Side-chain swaps in a nanobody against pyruvate phosphate dikinase

The starting design is a 119-residue nanobody modelled against pyruvate phosphate dikinase (PpdK) from environmental samples, possibly just one domain of the enzyme. Every structure and outcome here is a computed prediction, not a measurement.

Target: MVFGNMGNDSATGVVFTRNGQNGIKEIEGEYLLNAQGEDVVAGVRTGKEILMLRKDMSKSYNELSNACKKLERHFREPQDIEFTIEQGKFYLLQTRTAKMSAAALIKTSVDMVKEN

Starting binder: QVQLVESGGGLVQAGGSLRLSCAASGYNFRTLFDGWYRQAPGKERELVAGITTGLGLTYYADSVKGRFTISRDNAKNTVYLQMNSLKPEDTAVYYCAAIILRGRLLQYWGQGTQVTVSS

Backbone model:
């Protein structure tokens, strides 16, 4: 048993189901591993880009990706999602309609009509 | 900016109890996760207990299960760690940290509070 492996199955994060500035359909966001306590300059740590979660917790990333697709279909709008992963299990904490720039709103509106 | 202030540390005899508090202050932020971490001399900092703000999901390290309880007062933005049945091996600096959303995802840390358990 090594200390570095404990707690790597727990994370907290936020994602947008589409880019809020340009409307491109790709998951954007950040996460932090709950167990890591490394001290980064001045005691403040910033989130990792969400794509790194695919390397850290691939199964949980797949669950997140599937949740994004389901939530977009249900609400018929891009979603801003808060989540946690606990012991490898994905939990949706909150979802709401994503805040988009004017350009992103137009693009996503057109794109989502075509996708339907 | 967000500031975390810990309190409640000190010297206690084995078998005793302490309650740690961590008050978060600041403007225009939401806490998603609060954690209590500890670091003993020569060891890596470890997550001891954690709690999510919305669902109240909790995590405990195996070494403290059944003895420590984390709780949160959302109105006060304060997280607590009730530590019962303390052992000398619980001696460490205890840090609170919060994962917050303020435009982006950030983690802030308190300055730490010493807990010393004498045999």
């Amino acid at each position: 048993m090594v200390f570095g492996n404990m707690g790597n199955d727990s994370a907290t994060g936020v994602v947008f189901t589409r880019n809020g500035q340009n409307g491109i359909k790709e998951i954007e966001g950040e996460y932090l591993l709950n167990a890591q306590g490394e001290d980064v300059v001045a005691g403040v740590r910033t989130g990792k880009e969400i794509l790194m979660l695919r390397k850290d917790m691939s199964k949980s990333y797949n669950e997140l990706s599937n949740a994004c697709k389901k939530l977009e279909r249900h609400f018929r709008e891009p979603q801003d999602i808060e989540f946690t992963i606990e012991q490898g299990k994905f939990y949706l904490l909150q979802t709401r309609t994503a805040k988009m720039s004017a350009a992103a709103l137009i693009k996503t509106s057109v794109d989502m009509v075509k996708e339907n | 900016q967000v500031q975390l202030v810990e309190s409640g540390g000190g010297l206690v005899q084995a078998g005793g109890s302490l309650r740690l508090s961590c008050a978060a202050s600041g403007y225009n932020f939401r806490t998603l996760f609060d954690g209590w971490y500890r670091q003993a001399p020569g060891k890596e900092r470890e997550l001891v207990a954690g709690i999510t703000t919305g669902l109240g999901l909790t995590y405990y390290a195996d070494s403290v299960k059944g003895r420590f309880t984390i709780s949160r007062d959302n109105a006060k933005n304060t997280v607590y760690l009730q530590m019962n049945s303390l052992k000398p091996e619980d001696t460490a600096v205890y840090y609170c940290a919060a994962i917050i959303l303020r435009g982006r995802l950030l983690q802030y840390w308190g300055q730490g509070t010493q807990v010393t358990v004498s045999s």

Numbering runs sequentially along each chain, without an antibody scheme. The binder lays its loops across the target's strands. CDR1 meets target T12, N34 and E82, while CDR2 covers target T84, Y91 and L93. CDR3 reaches target T12, V14 and E30 to L32, then follows the target loop from V44 to G47, with framework residues touching nearby. Each step swaps binder residues in the parent sequence, meaning the best design so far.

Step 1. Does the G54A variant hold on to the target more tightly? Prediction: seemingly not; its grip stays similar. Binder G54 in CDR2 has no steady contact, and the methyl group of alanine only grazes target L93 and Q94, perhaps too lightly to matter. The starting design remains the parent sequence.

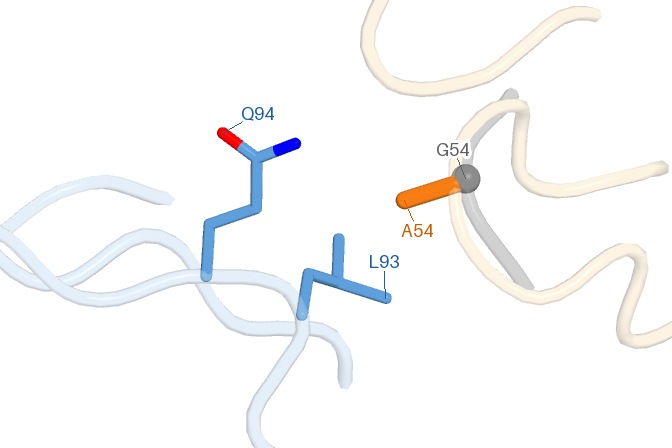
G54A beside target L93 and Q94, with the old residue in gray, the new one in orange and the target in blue. The close-ups each come from a single predicted structure, whose polar contacts are dashed; the discussion ignores those that don't recur across predictions.

Step 2. Could F33R/G54A/I99V weaken the interaction with the target? Prediction: unlikely; it should strengthen it. In CDR1, arginine keeps phenylalanine's packing against target T12 and N34, adding a hydrogen bond to N34 and a salt bridge to target E86. Binder A54 rests on target L93, and V99 in CDR3 still meets target T12 and L32. In the framework, Y37 and L47 lose contacts around target N34, while E44 reaches target G37. The charge pair is a plausible source of the gain, though this step does not isolate it. All three swaps carry forward.

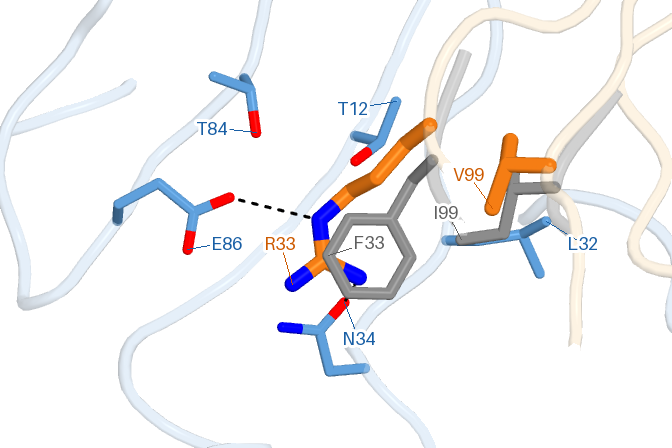
F33R and I99V with target T12, L32, N34 and E86.

Step 3. After L57N, how well does this binder bind? Prediction: probably less well than before. Both side chains at this CDR2 position lie against target Y91, but a polar amide is likely a poorer partner for the aromatic ring than leucine. The parent sequence keeps L57.

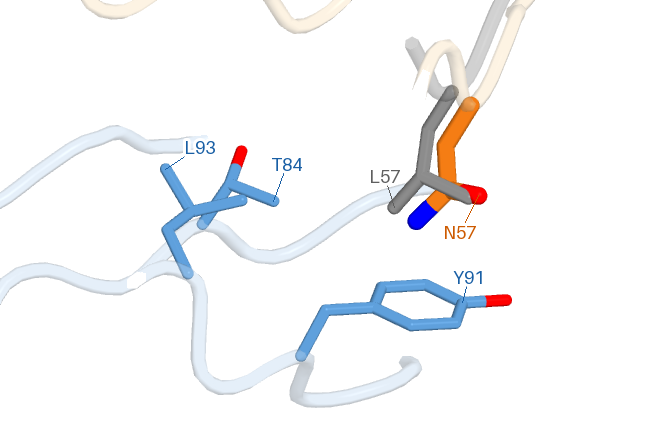
L57N with target T84, Y91 and L93.

Step 4. Does the R33H variant hold on to the target more tightly? Prediction: seemingly not; its grip loosens greatly. Binder R33 touches target T12 and N34 and pairs with target E86, whereas the variant cannot be placed reliably. Histidine, shorter and mostly uncharged, presumably cannot replace that salt bridge. R33 stays.

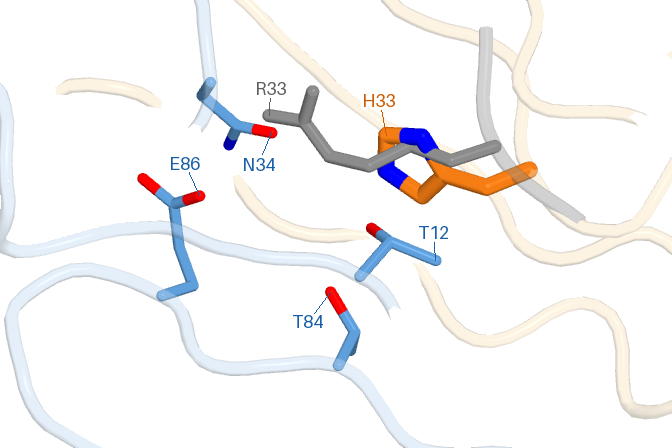
R33H with target T12, N34 and E86.

Step 5. Could R30Y weaken the interaction with the target? Prediction: unlikely; it should strengthen it. Binder R30 in CDR1 forms a salt bridge with target E82 but also sits near the positive target R96. Tyrosine packs against E82 and hydrogen-bonds to it, which may preserve the attachment while removing repulsion. Binder A54 gains contact with target Q94, although some framework packing and the hydrogen bond from binder R33 to target N34 disappear. R30Y joins the parent sequence.

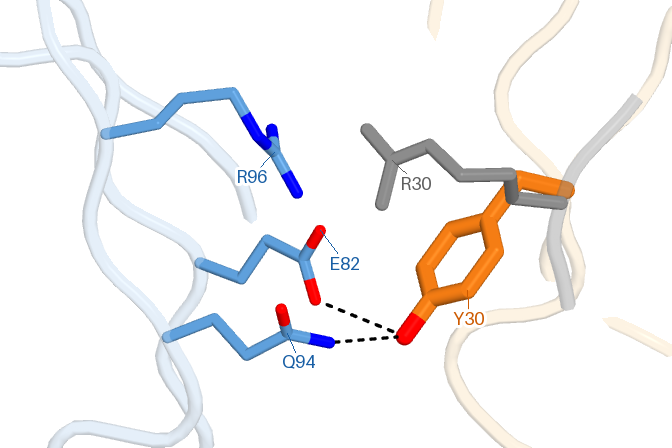
R30Y with target E82, Q94 and R96.

Step 6. After Y59F, how well does this binder bind? Prediction: probably better than before. Binder Y59 in CDR2 only brushes target E86, while phenylalanine settles against target E86 and Y91. Removing the hydroxyl may let the ring sit closer. Binder A54 loses its contact with target Q94. Y59F carries forward.

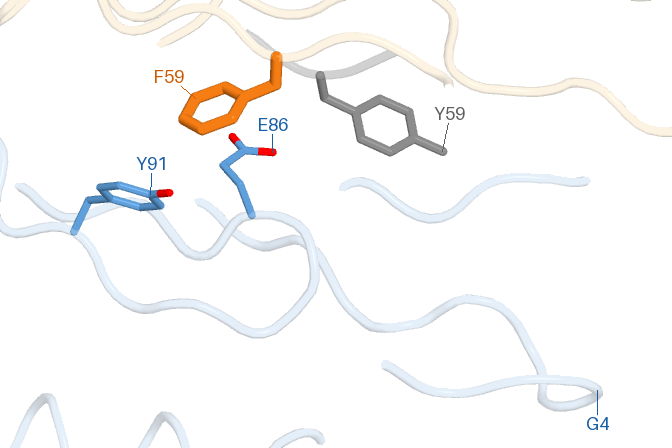
Y59F with target G4, E86 and Y91.

Step 7. Does the L32W/F59H/R104T variant hold on more tightly? Prediction: seemingly not; its grip loosens greatly. In the parent sequence, L32 in CDR1 lies against target T12 and E82, F59 meets target E86 and Y91, and R104 in CDR3 forms a salt bridge with target E30. The variant has no dependable placement. Tryptophan's bulk, histidine's polarity or the lost charge could each contribute. None is kept.

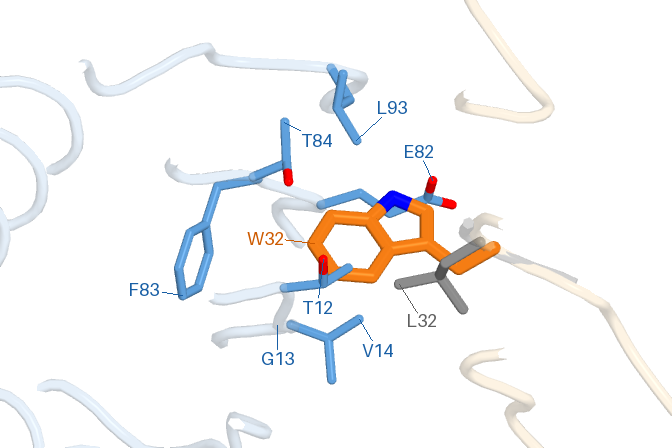
L32W overlaid on the parent sequence's pose, near target T12, E82 and T84.

Step 8. Could T52V/L55Y/L57T weaken the interaction? Prediction: yes, it likely weakens it a great deal. Within CDR2, V52 still meets target T84 and L93, and Y55 still meets L93, but T57 lets go of target Y91. Binder Y30 also loses target E82, and binder R104 its packing against target E30. The disturbance appears to spread beyond the loop, with no single swap clearly responsible. The parent sequence stands.

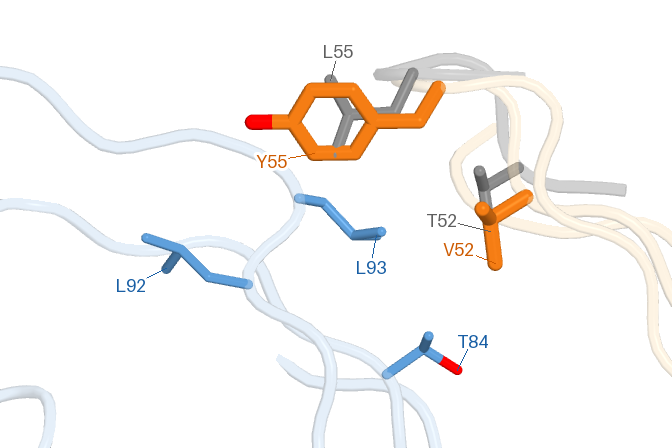
T52V and L55Y with target T84, L92 and L93.

Step 9. After T52L, how well does this binder bind? Prediction: probably far less well than before. Leucine keeps threonine's contacts with target T84 and L93 and adds target Y91. Other packing appears too, but binder R33, A54 and R104 stop packing against target T12, L93 and E30, respectively. The larger side chain may shift how the whole binder sits. T52 stays.

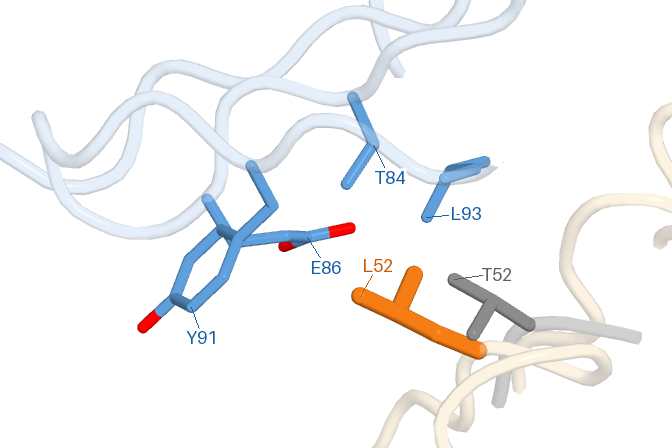
T52L with target T84, Y91 and L93.

Step 10. Does the L55E/L101I/Q107F variant hold on more tightly? Prediction: seemingly not; its grip loosens sharply. Binder E55 puts a charge against the nonpolar target L93. In CDR3, I101 skims target V14 as leucine does, and F107 gains packing with target L32 but loses glutamine's side-chain hydrogen bond to target R45, keeping the backbone one. Binder T52, A54 and R104 also lose packing. The new charge and the missing bond are both plausible costs. All three swaps are dropped.

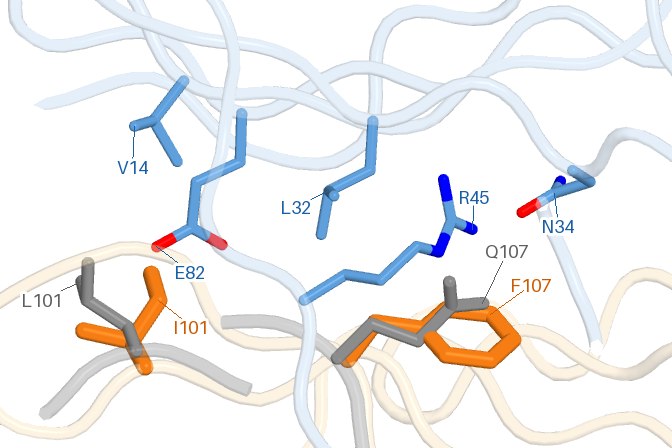
Q107F and L101I with target V14, L32 and R45.

Step 11. Could Y30H/F59R/L101I weaken the interaction? Prediction: yes, it likely weakens it. Binder H30 keeps the hydrogen bond to target E82 without tyrosine's packing. Binder R59 leaves target Y91, forming salt bridges with target D9 and E86 and hydrogen bonds with target M6 and S10. Binder I101 settles against target V14, while binder R104 loses its bond to the backbone of target G47. The contacts alone do not explain the decline, given these polar gains. The parent sequence is unchanged.

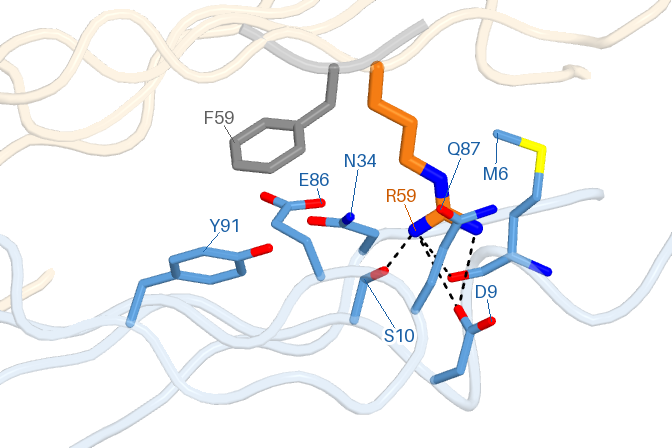
F59R with target M6, D9, S10, E86 and Y91.

Step 12. After L105K, how well does this binder bind? Prediction: probably much less well than before. Binder L105 in CDR3 nestles against target E30, Y31 and L32, while its backbone hydrogen-bonds to target E30 and G47. With lysine, no convincing arrangement emerges. Burying a charge in this snug site is probably costly, even with an acidic residue nearby. L105 stays.

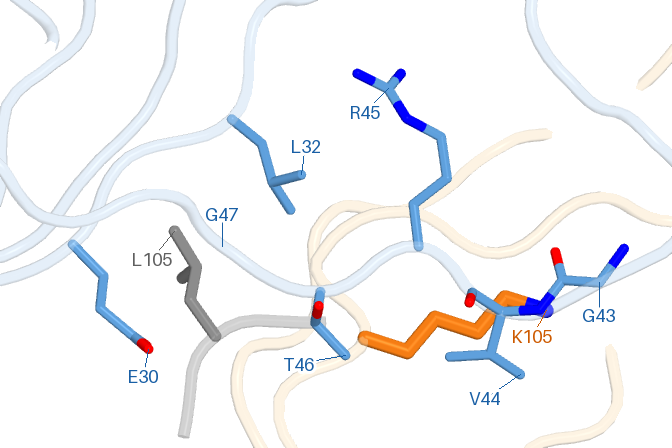
L105K overlaid on the parent sequence's pose, near target E30, L32 and G47.

Step 13. Does the R33S variant hold on more tightly? Prediction: seemingly not; its grip loosens greatly. Binder R33 packs against target T12 and pairs with target E86, and without it the binder's position is uncertain. Serine, like histidine, lacks arginine's reach and dependable charge, which suggests that these matter here. R33 is retained.

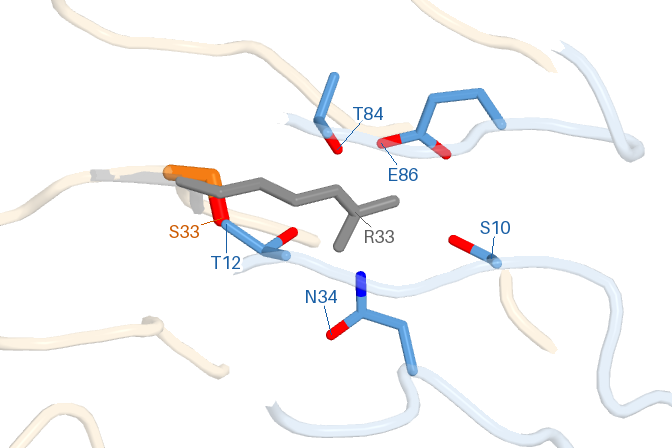
R33S overlaid on the parent sequence's pose, near target T12, N34 and E86.

Step 14. Could F59N/L105F/Y108K weaken the interaction? Prediction: yes, it likely weakens it severely. The swaps remove the binder rings lying against target Y91 and V44, and put a bulkier side chain where leucine meets target E30, Y31 and L32. The resulting complex is too uncertain to show new contacts, so lost packing and crowding remain only possible causes. None carries forward.

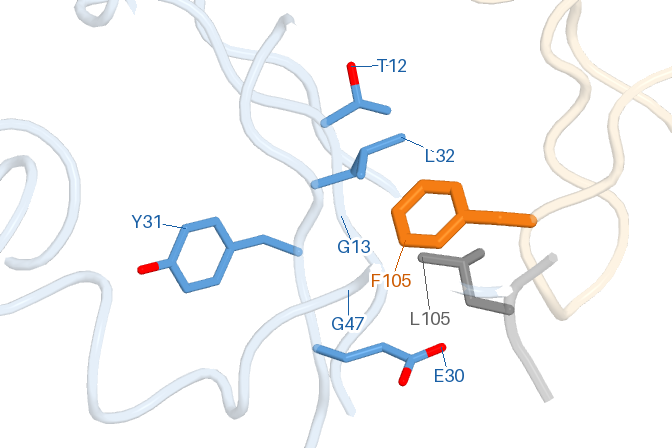
L105F with target E30, Y31, L32 and G47.

Step 15. After T52D/F59L/Q107T, how well does this binder bind? Prediction: probably far less well than before. Aspartate brings a charge to the position facing target T84 and L93, leucine replaces the ring beside target E86 and Y91, and threonine may be too short for glutamine's bond to target R45. No trustworthy placement emerges, and the effects cannot be separated. The parent sequence stands.

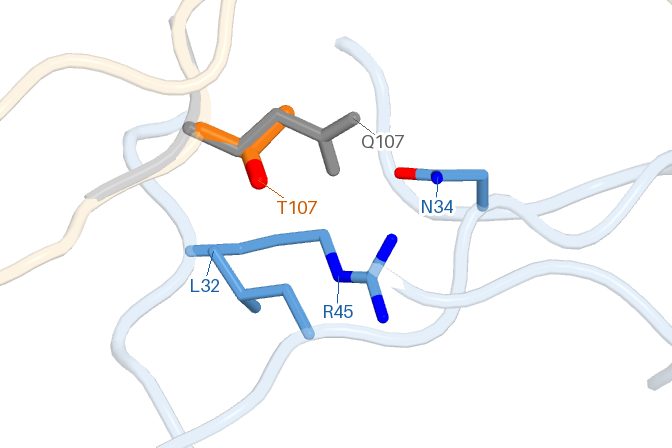
Q107T overlaid on the parent sequence's pose, near target L32, N34 and R45.

Step 16. Does the L106H variant hold on more tightly? Prediction: seemingly not; its grip stays similar. Histidine at this CDR3 position rests against target V44 and T46 just as leucine does, suggesting that the site tolerates some polarity. Binder R45 gains packing with target Q36, while binder R104 loses it with target T46. L106 stays.

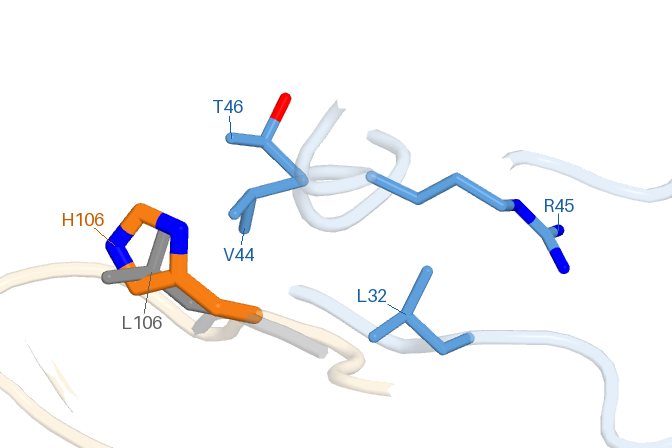
L106H with target V44, R45 and T46.

Step 17. Could L57V weaken the interaction? Prediction: yes, it likely weakens it. Valine still touches target Y91, and binder Y37 and W109 even regain hydrogen bonds to the target backbone. Since asparagine also falls short here, leucine's length and shape may count as well as its nonpolar character. The swap is dropped.

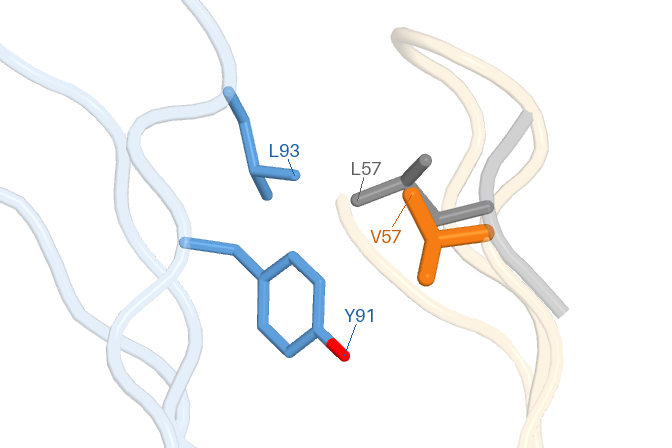
L57V with target Y91 and L93.

Step 18. After L106W, how well does this binder bind? Prediction: probably about as well as before. Tryptophan meets the same target residues as leucine, V44 and T46. Together with the histidine result, this suggests an open edge where extra bulk neither clashes nor helps. The parent sequence keeps L106.

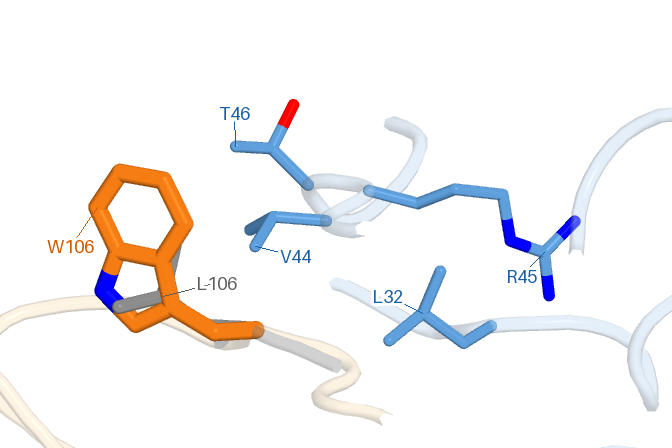
L106W with target V44, R45 and T46.

Step 19. Does the Y30A/L57P/V99F variant hold on more tightly? Prediction: seemingly not; its grip loosens greatly. Binder A30 loses target E82, while binder F99 keeps target T12 and adds target L32. Binder P57 still touches target Y91, but its neighbours T52, A54 and L55 lose packing with target T84 or L93. Proline may distort CDR2, though the other swaps could share the blame. None is kept.

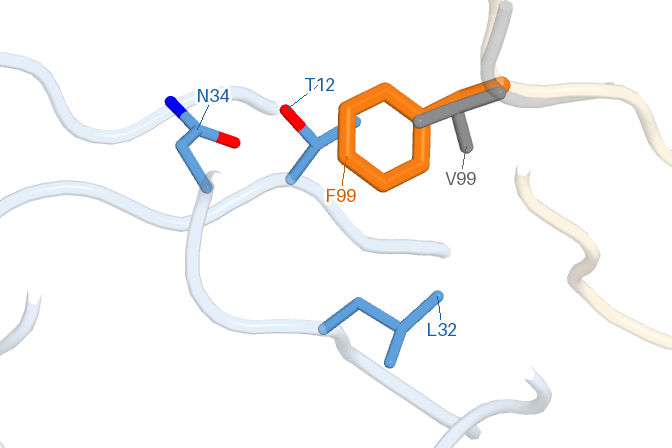
V99F with target T12, L32 and N34.

The best design overall comes from step 6 and carries R30Y/F33R/G54A/Y59F/I99V. It is predicted to bind far better than the start, with moderate confidence in its modelled interface.

Final binder: QVQLVESGGGLVQAGGSLRLSCAASGYNFYTLRDGWYRQAPGKERELVAGITTALGLTFYADSVKGRFTISRDNAKNTVYLQMNSLKPEDTAVYYCAAVILRGRLLQYWGQGTQVTVSS

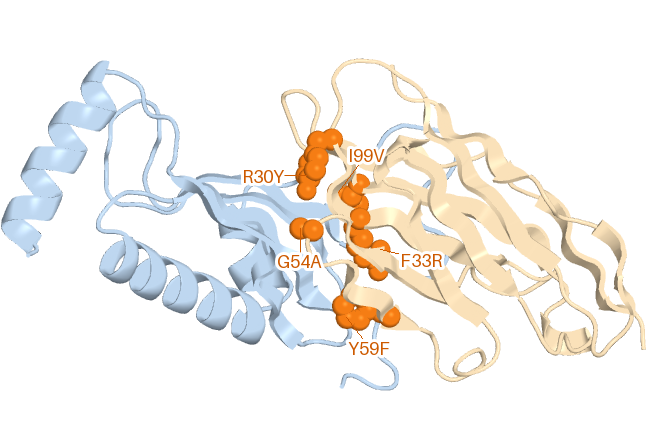
The whole final complex, with the target in pale blue, the binder in pale orange and side chains that differ from the start as orange spheres.

Against this target, the predictions favor a CDR1 that meets the acidic residues in different ways. Binder position 33 suits a long, positive arginine that reaches target E86, while position 30 suits a neutral tyrosine that bonds to target E82 near the positive target R96. In CDR2 they favor close packing over target T84, Y91 and L93, with a compact threonine at 52, leucine at 57 and phenylalanine at 59. Binder A54 and L55 complete that surface, though their individual value is less clear.

In CDR3 the predictions favor leucine at 105, tucked against target E30 to L32. Binder R104, Q107 and Y108 supply a salt bridge, hydrogen bonds and packing that look worth preserving, although they are only ever swapped alongside other residues. Position 106 accepts leucine, histidine or tryptophan about equally. The changes to avoid, on these predictions, are a shorter, uncharged residue at 33, extra bulk at 52, a smaller or polar residue at 57 and a positive charge at 105.